# Side-chain preferences of a helical minibinder against PilP

Target, the type IV pilus biogenesis protein PilP from Xanthomonadales: MRCFSFSLLWLFSLPLAAQPATHPCAAVAVPAERLACYDQAFPPPPEVHEAANERARADFGFDQPRESLRNPGQAVEQADPQGIESTVIRVDHGRNGRSFNLENGQVWTQTDARSGGQVQPGDSVQVRKAILAGYQLVTPNGVVLRVRRTR

Starting minibinder, 68 residues: SYYYYDDYYYFKENILNILEDILEELMKKRKERGPDDPELEKLIYIFLIIAIRIKQYLDKNEDDDDDQ

Backbone model:
Amino acid sequence: MRCFSFSLLWLFSLPLAAQPATHPCAAVAVPAERLACYDQAFPPPPEVHEAANERARADFGFDQPRESLRNPGQAVEQADPQGIESTVIRVDHGRNGRSFNLENGQVWTQTDARSGGQVQPGDSVQVRKAILAGYQLVTPNGVVLRVRRTR
Amino acid sequence: SYYYYDDYYYFKENILNILEDILEELMKKRKERGPDDPELEKLIYIFLIIAIRIKQYLDKNEDDDDDQ
């Protein structure tokens, strides 16, 4: 099959087209817009989104907000989970409260003095962003504990 | 300077955590009383507006202090 047109490229003489061997997106000066141009022409496979989601869940609870990618065109790939769910594998009792070791490898440590909310190994818990500050662990019986990520 | 910036960060974080605790208690009261308490709903709404404005103010002042 002989197709002399690339995706958005025409033969020659196109006013905004580069040489036939170059893609029109290559002429976009702003890096974020250039990447967006290419992503529209060659959509990333689902594995890229899955990797971004997995990375976002792994980073959930750290003090490094992803508030500014320098490339606004990558906003589609920036996952921002509001919560995670995992199974507790161990509960450590410390001076300042409980530390919850989750099956996903994360450790969340209680930051309030509340003693309610039974959590045992094998329980499924949800950890979520609070509205104003910090994170909350929701126990199986619906008790909300204030927590911070420690690993 | 460097220590002042860190102290302000902890100050801001402490204030926002206190506000979050208050909000959490209001949400518990809402769960206990049910959704048909218009005075409680009004209180929660007003508190949220004020708390969010406080957060925005504290976030902005953190940046402004860093510029000095």

The site centred on PilP's nonpolar A130–A133 loop, with the strand residues Q136 and R146 and the loop residue R114 nearby. The binder's first helix set E20 against the nonpolar loop and turned D21, E24 and E25 toward the arginines, while its second helix rested A51 on target L132.

All structures and changes in binding described here were computed, and none was measured. Each mutant was made from the incumbent, the best design so far. Residues belong to the binder unless assigned to the target.

## The first helix and the nonpolar loop

Mutant 1, L16→Y, N17→Q, E20→I and E25→W, was predicted to weaken binding. It could not be placed reliably on PilP. Isoleucine cannot reproduce E20's hydrogen bonds to the target loop's backbone, nor tryptophan E25's salt bridge to target R114, so either loss may have contributed.

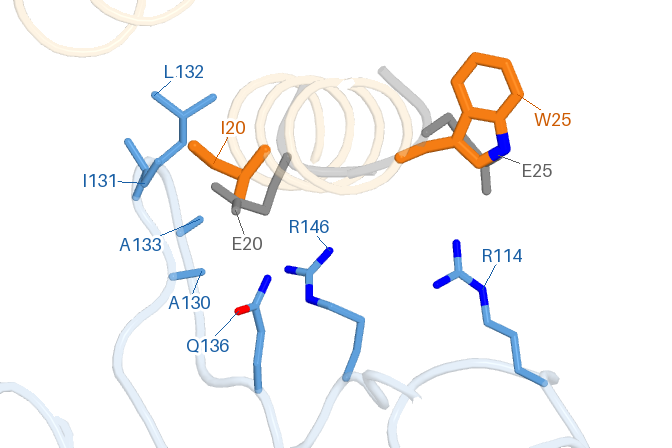
E20→I and E25→W overlaid on the earlier pose near target L132 and R114, with old side chains gray, new ones orange and target residues blue. Dashes in these pictures mark polar contacts in a single prediction; the text follows the consensus of the predictions, so the two can differ.

Mutant 2 combined Y9→V, E20→K, L23→Y and A51→N and came out behind in the prediction. Its placement was uncertain, but lysine would bring positive charge toward target R146, and the edits at 23 and 51 could disturb packing on target I131 and L132.

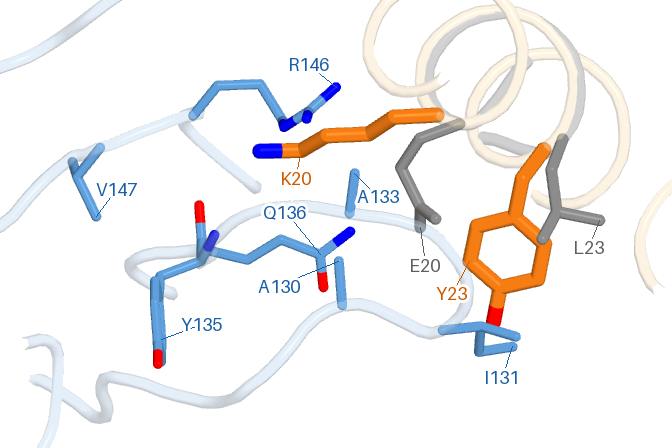
E20→K and L23→Y overlaid on the earlier pose near target I131 and R146.

In mutant 3, E20→T and E25→Q were expected to reduce affinity. No dependable binding mode emerged. Threonine was perhaps too short to reach the target backbone, while glutamine lacked the charge that had paired with target R114.

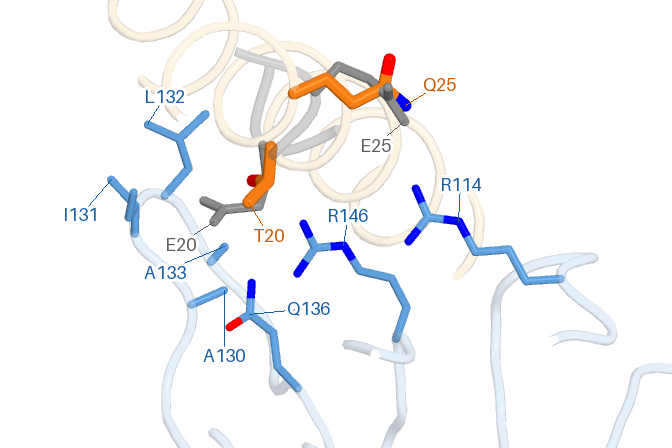
E20→T and E25→Q near target L132, A133 and R114.

Mutant 4, L23→I with E24→D, was predicted to be deleterious. The complex was poorly defined. Shortening E24 may have withdrawn its carboxylate from target R114 and Q136, and isoleucine's different branching may have fitted target I131 less well.

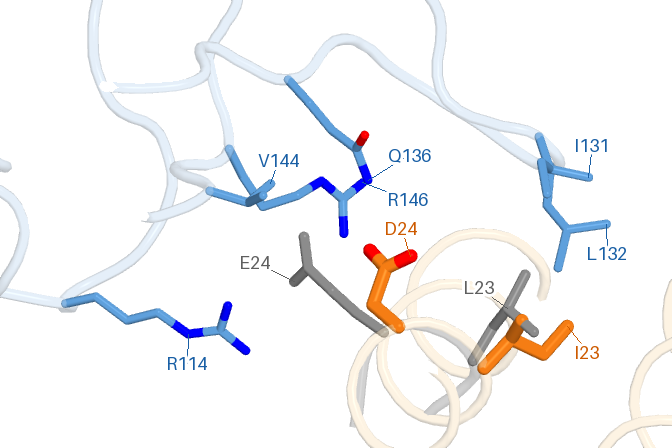
E24→D and L23→I overlaid on the earlier pose near target R114, Q136 and I131.

Mutant 5 carried D6→E, E20→Q, A51→S and D67→W, was predicted to strengthen binding, and became the incumbent. Q20 kept glutamate's length, its packing and a hydrogen bond to the backbone of target L132, on which S51 also packed. Positions 6 and 67 had no steady partner. The binder shifted, bringing Y5 onto target P65 and L23 off target I131, and no single edit could be credited.

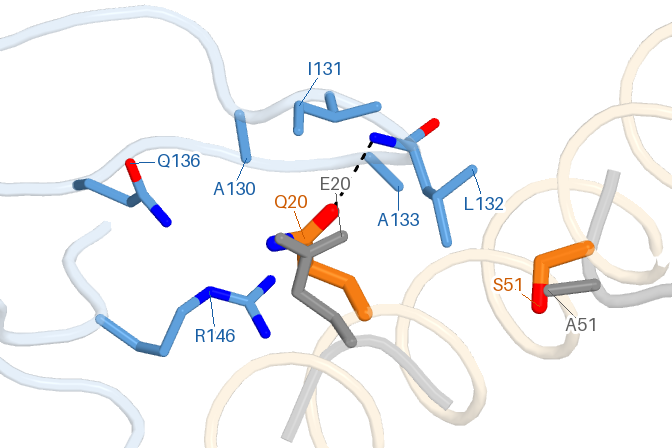
E20→Q and A51→S near target A130, L132 and R146.

## The arginines and the surrounding contacts

Mutant 6, Y5→L, N17→S, Q20→M and E24→Q, was predicted to diminish binding sharply. Without a trustworthy pose, the causes could only be inferred: methionine cannot match Q20's hydrogen bonding, and leucine removed the ring lying on target P65 and R66.

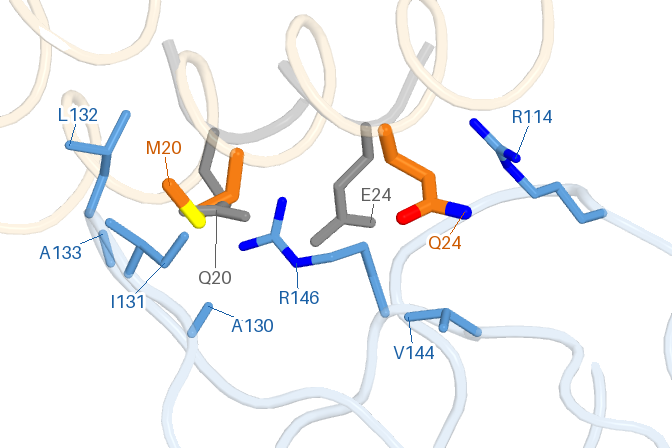
Q20→M and E24→Q overlaid on the earlier pose near target L132 and R146.

With Y5→E, E24→W, E25→W and D63→E, mutant 7 fell far behind in the prediction. Its orientation was unresolved. It gave up the Y5 ring and put a bulky indole where E24 had engaged target Q136 and R146, either of which could have been costly.

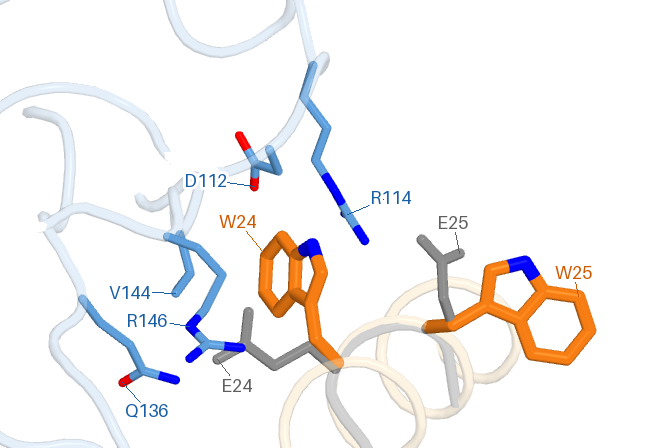
E24→W and E25→W overlaid on the earlier pose near target R114, Q136 and R146.

Mutant 8, E24→M, K28→D, S51→G and D66→A, was predicted to be neutral and was not retained. M24 still packed on target R146 but lost glutamate's polar contacts, and G51 only grazed target L132. D28 turned a repulsion from target R114 into a salt bridge, possibly offsetting those losses.

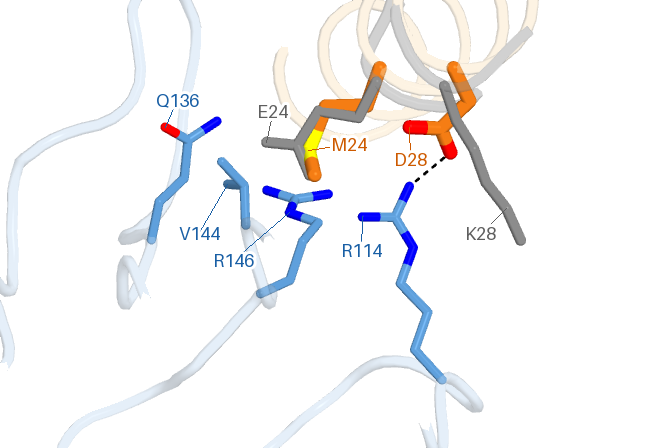
E24→M and K28→D near target R146 and R114.

K55→M and E62→W, in mutant 9, were expected to reduce affinity greatly. These second-helix residues had packed on target L132 and R66, respectively, and no reliable arrangement survived their replacement. Their charge or shape may have mattered, but the effects could not be separated.

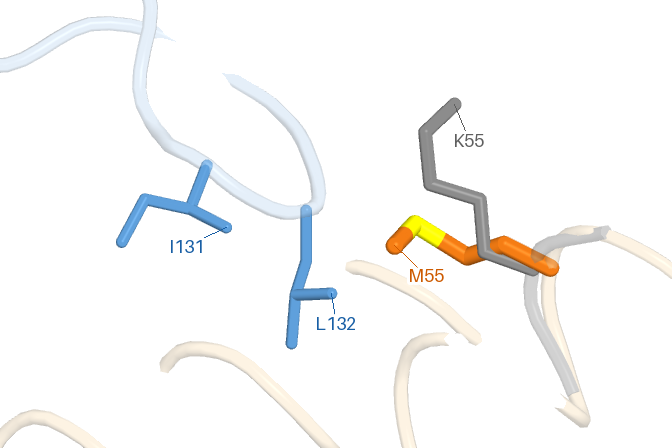
K55→M overlaid on the earlier pose near target I131 and L132.

Mutant 10 paired Q20→R with E62→Q and was predicted to be strongly deleterious. Its geometry was doubtful. Arginine may have crowded the nonpolar loop and repelled target R146, while glutamine removed a negative charge beside target R66.

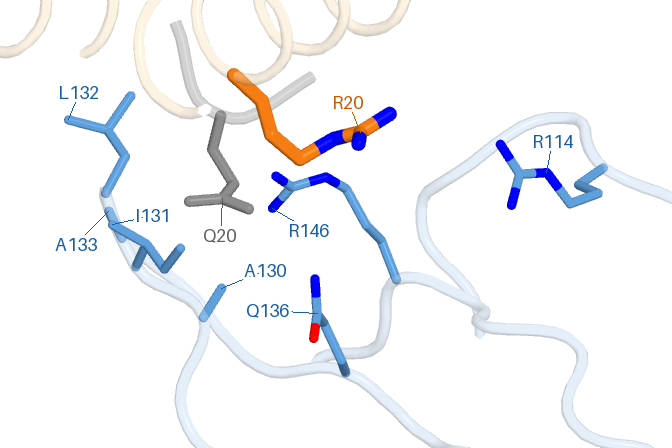
Q20→R near target L132, A133 and R146.

## The target loop around P65

Mutant 11, Y9→W and D65→L, was expected to enhance affinity, and both edits were carried forward. Y9, early in the first helix, had only brushed PilP, whereas W9 packed across target D63, Q64 and P65. Position 65 of the binder had no steady contact before or after, making the broader ring the likelier cause. Elsewhere, Y10 gained packing on target P65, W67 met target N71, and D66 formed a salt bridge with target R70.

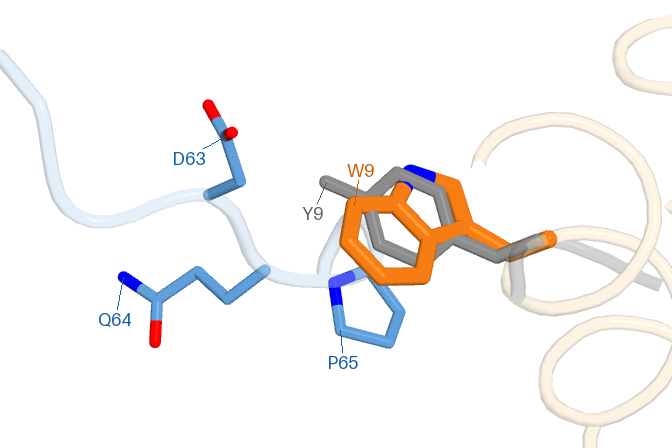
Y9→W near target D63, Q64 and P65, with the old binder overlaid on the new pose.

## Position 24 and the target strands

In mutant 12, E24→L and E41→D were predicted to weaken binding. Leucine exchanged a hydrogen bond to target Q136 for packing on target R146, and D66 lost its bridge to target R70. Position 41 made no lasting contact, so suspicion fell on the leucine.

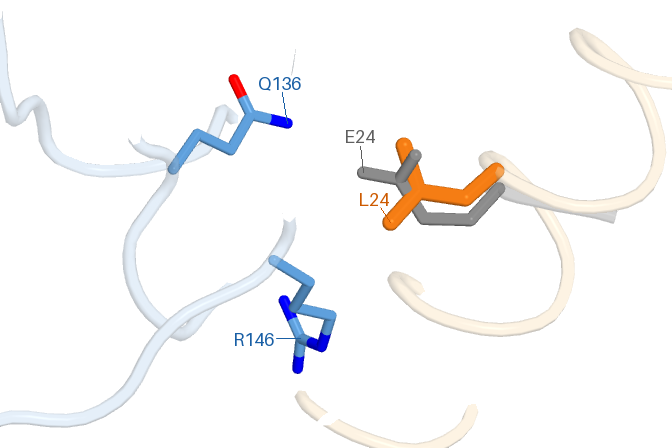
E24→L near target Q136 and R146.

Mutant 13, L16→Y, L23→M, E24→A and D66→T, came out far behind in the prediction. No clear docking geometry was found. It lacked the carboxylates that had reached target Q136 and R70, a plausible cost, although the two leucines near target L132 had also been replaced.

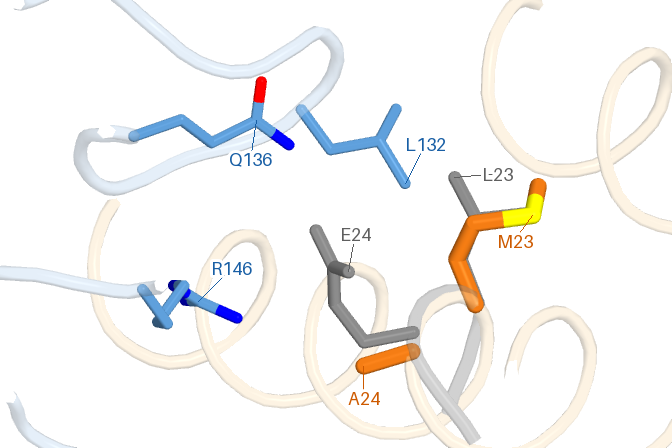
E24→A and L23→M overlaid on the earlier pose near target Q136 and L132.

N14→T and E24→L, in mutant 14, were predicted to diminish binding greatly. Leucine again traded the bond to target Q136 for packing on target R146, and W67 left target N71. Neither residue at 14 engaged PilP steadily, so the contacts did not explain the size of the loss.

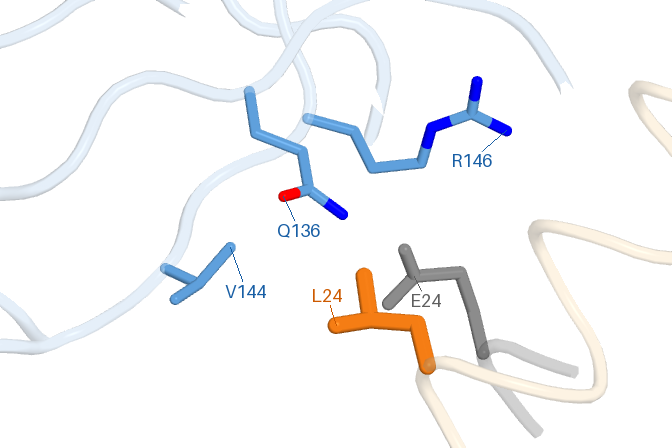
E24→L near target Q136, V144 and R146.

For mutant 15, Q20→E and E24→K, a large reduction in affinity was expected. The binder found no well-defined position. Because the starting design had accommodated E20, the more probable problem was lysine facing the target's arginines.

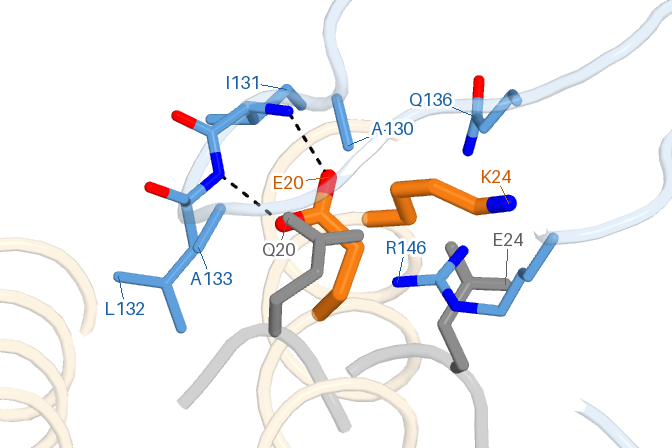
Q20→E and E24→K near target L132, Q136 and R146.

## The flanks of the interface

Mutant 16, N17→Q and K31→E, was predicted to boost binding and became the incumbent. Q17 packed on target A133 as asparagine had. K31 had lacked a steady partner, but E31 formed a salt bridge with target R114, and L48 and I52 settled on target I131. These gains apparently outweighed the loss of some Q20 packing and of E24's bond to target Q136.

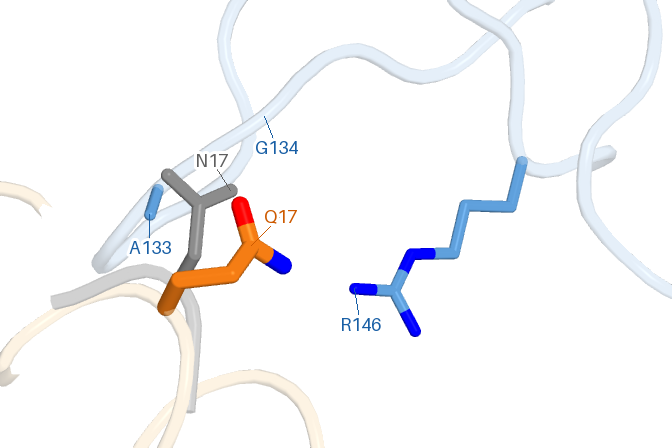
N17→Q near target A133, G134 and R146.

Mutant 17, Y2→F, Y10→H, L19→D and D66→N, was predicted to weaken binding substantially. Lacking a hydroxyl, F2 lost the hydrogen bond to the backbone of target R66. N66 exchanged salt bridges with target R66 and R70 for a backbone hydrogen bond to target E67 and packing on target S68. H10 lost a faint contact with target P65, and D19 put charge near nonpolar target L132. Any of these could have contributed.

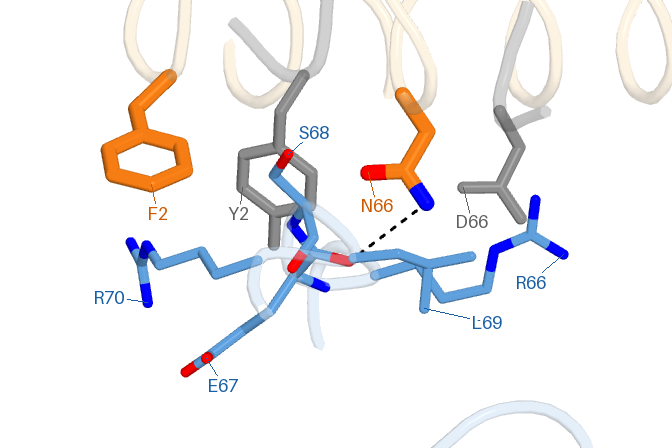
D66→N and Y2→F near target R66, E67, S68 and R70.

## The interface as a whole

The best design was mutant 16, which came out far ahead of the start in the prediction, with a confidently modelled interface. It carried D6→E, Y9→W, N17→Q, E20→Q, K31→E, A51→S, D65→L and D67→W.

Its sequence: SYYYYEDYWYFKENILQILQDILEELMKKREERGPDDPELEKLIYIFLIISIRIKQYLDKNEDDLDWQ

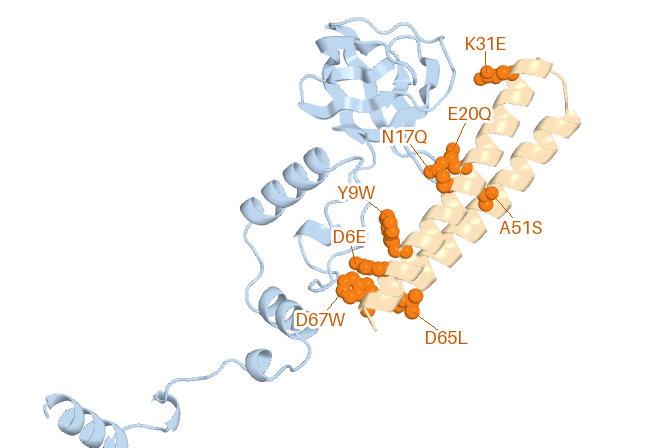
The final complex, with PilP pale blue, the binder pale orange and side chains that differ from the start as orange spheres.

The predictions favored a binder spanning three parts of PilP, although every mutant combined edits and single-position preferences remain inferences. At the target's nonpolar loop, they favored glutamine at 20, able to reach and hydrogen-bond the backbone, with L48, S51, I52 and K55 supplying packing. Along the target's D63–P72 loop, they favored aromatic side chains at 2, 5 and 9, with binder D63 and D66 balancing that loop's arginines. Opposite target R146 and R114, they favored glutamates at 24 and 31.

They disfavored designs with basic residues at 20 or 24, short or nonpolar residues at 20, or replacements of Y2, Y5 or E62. Every mutant lacking E24 was predicted to lose affinity except the one carrying methionine there, which also gained a salt bridge to target R114.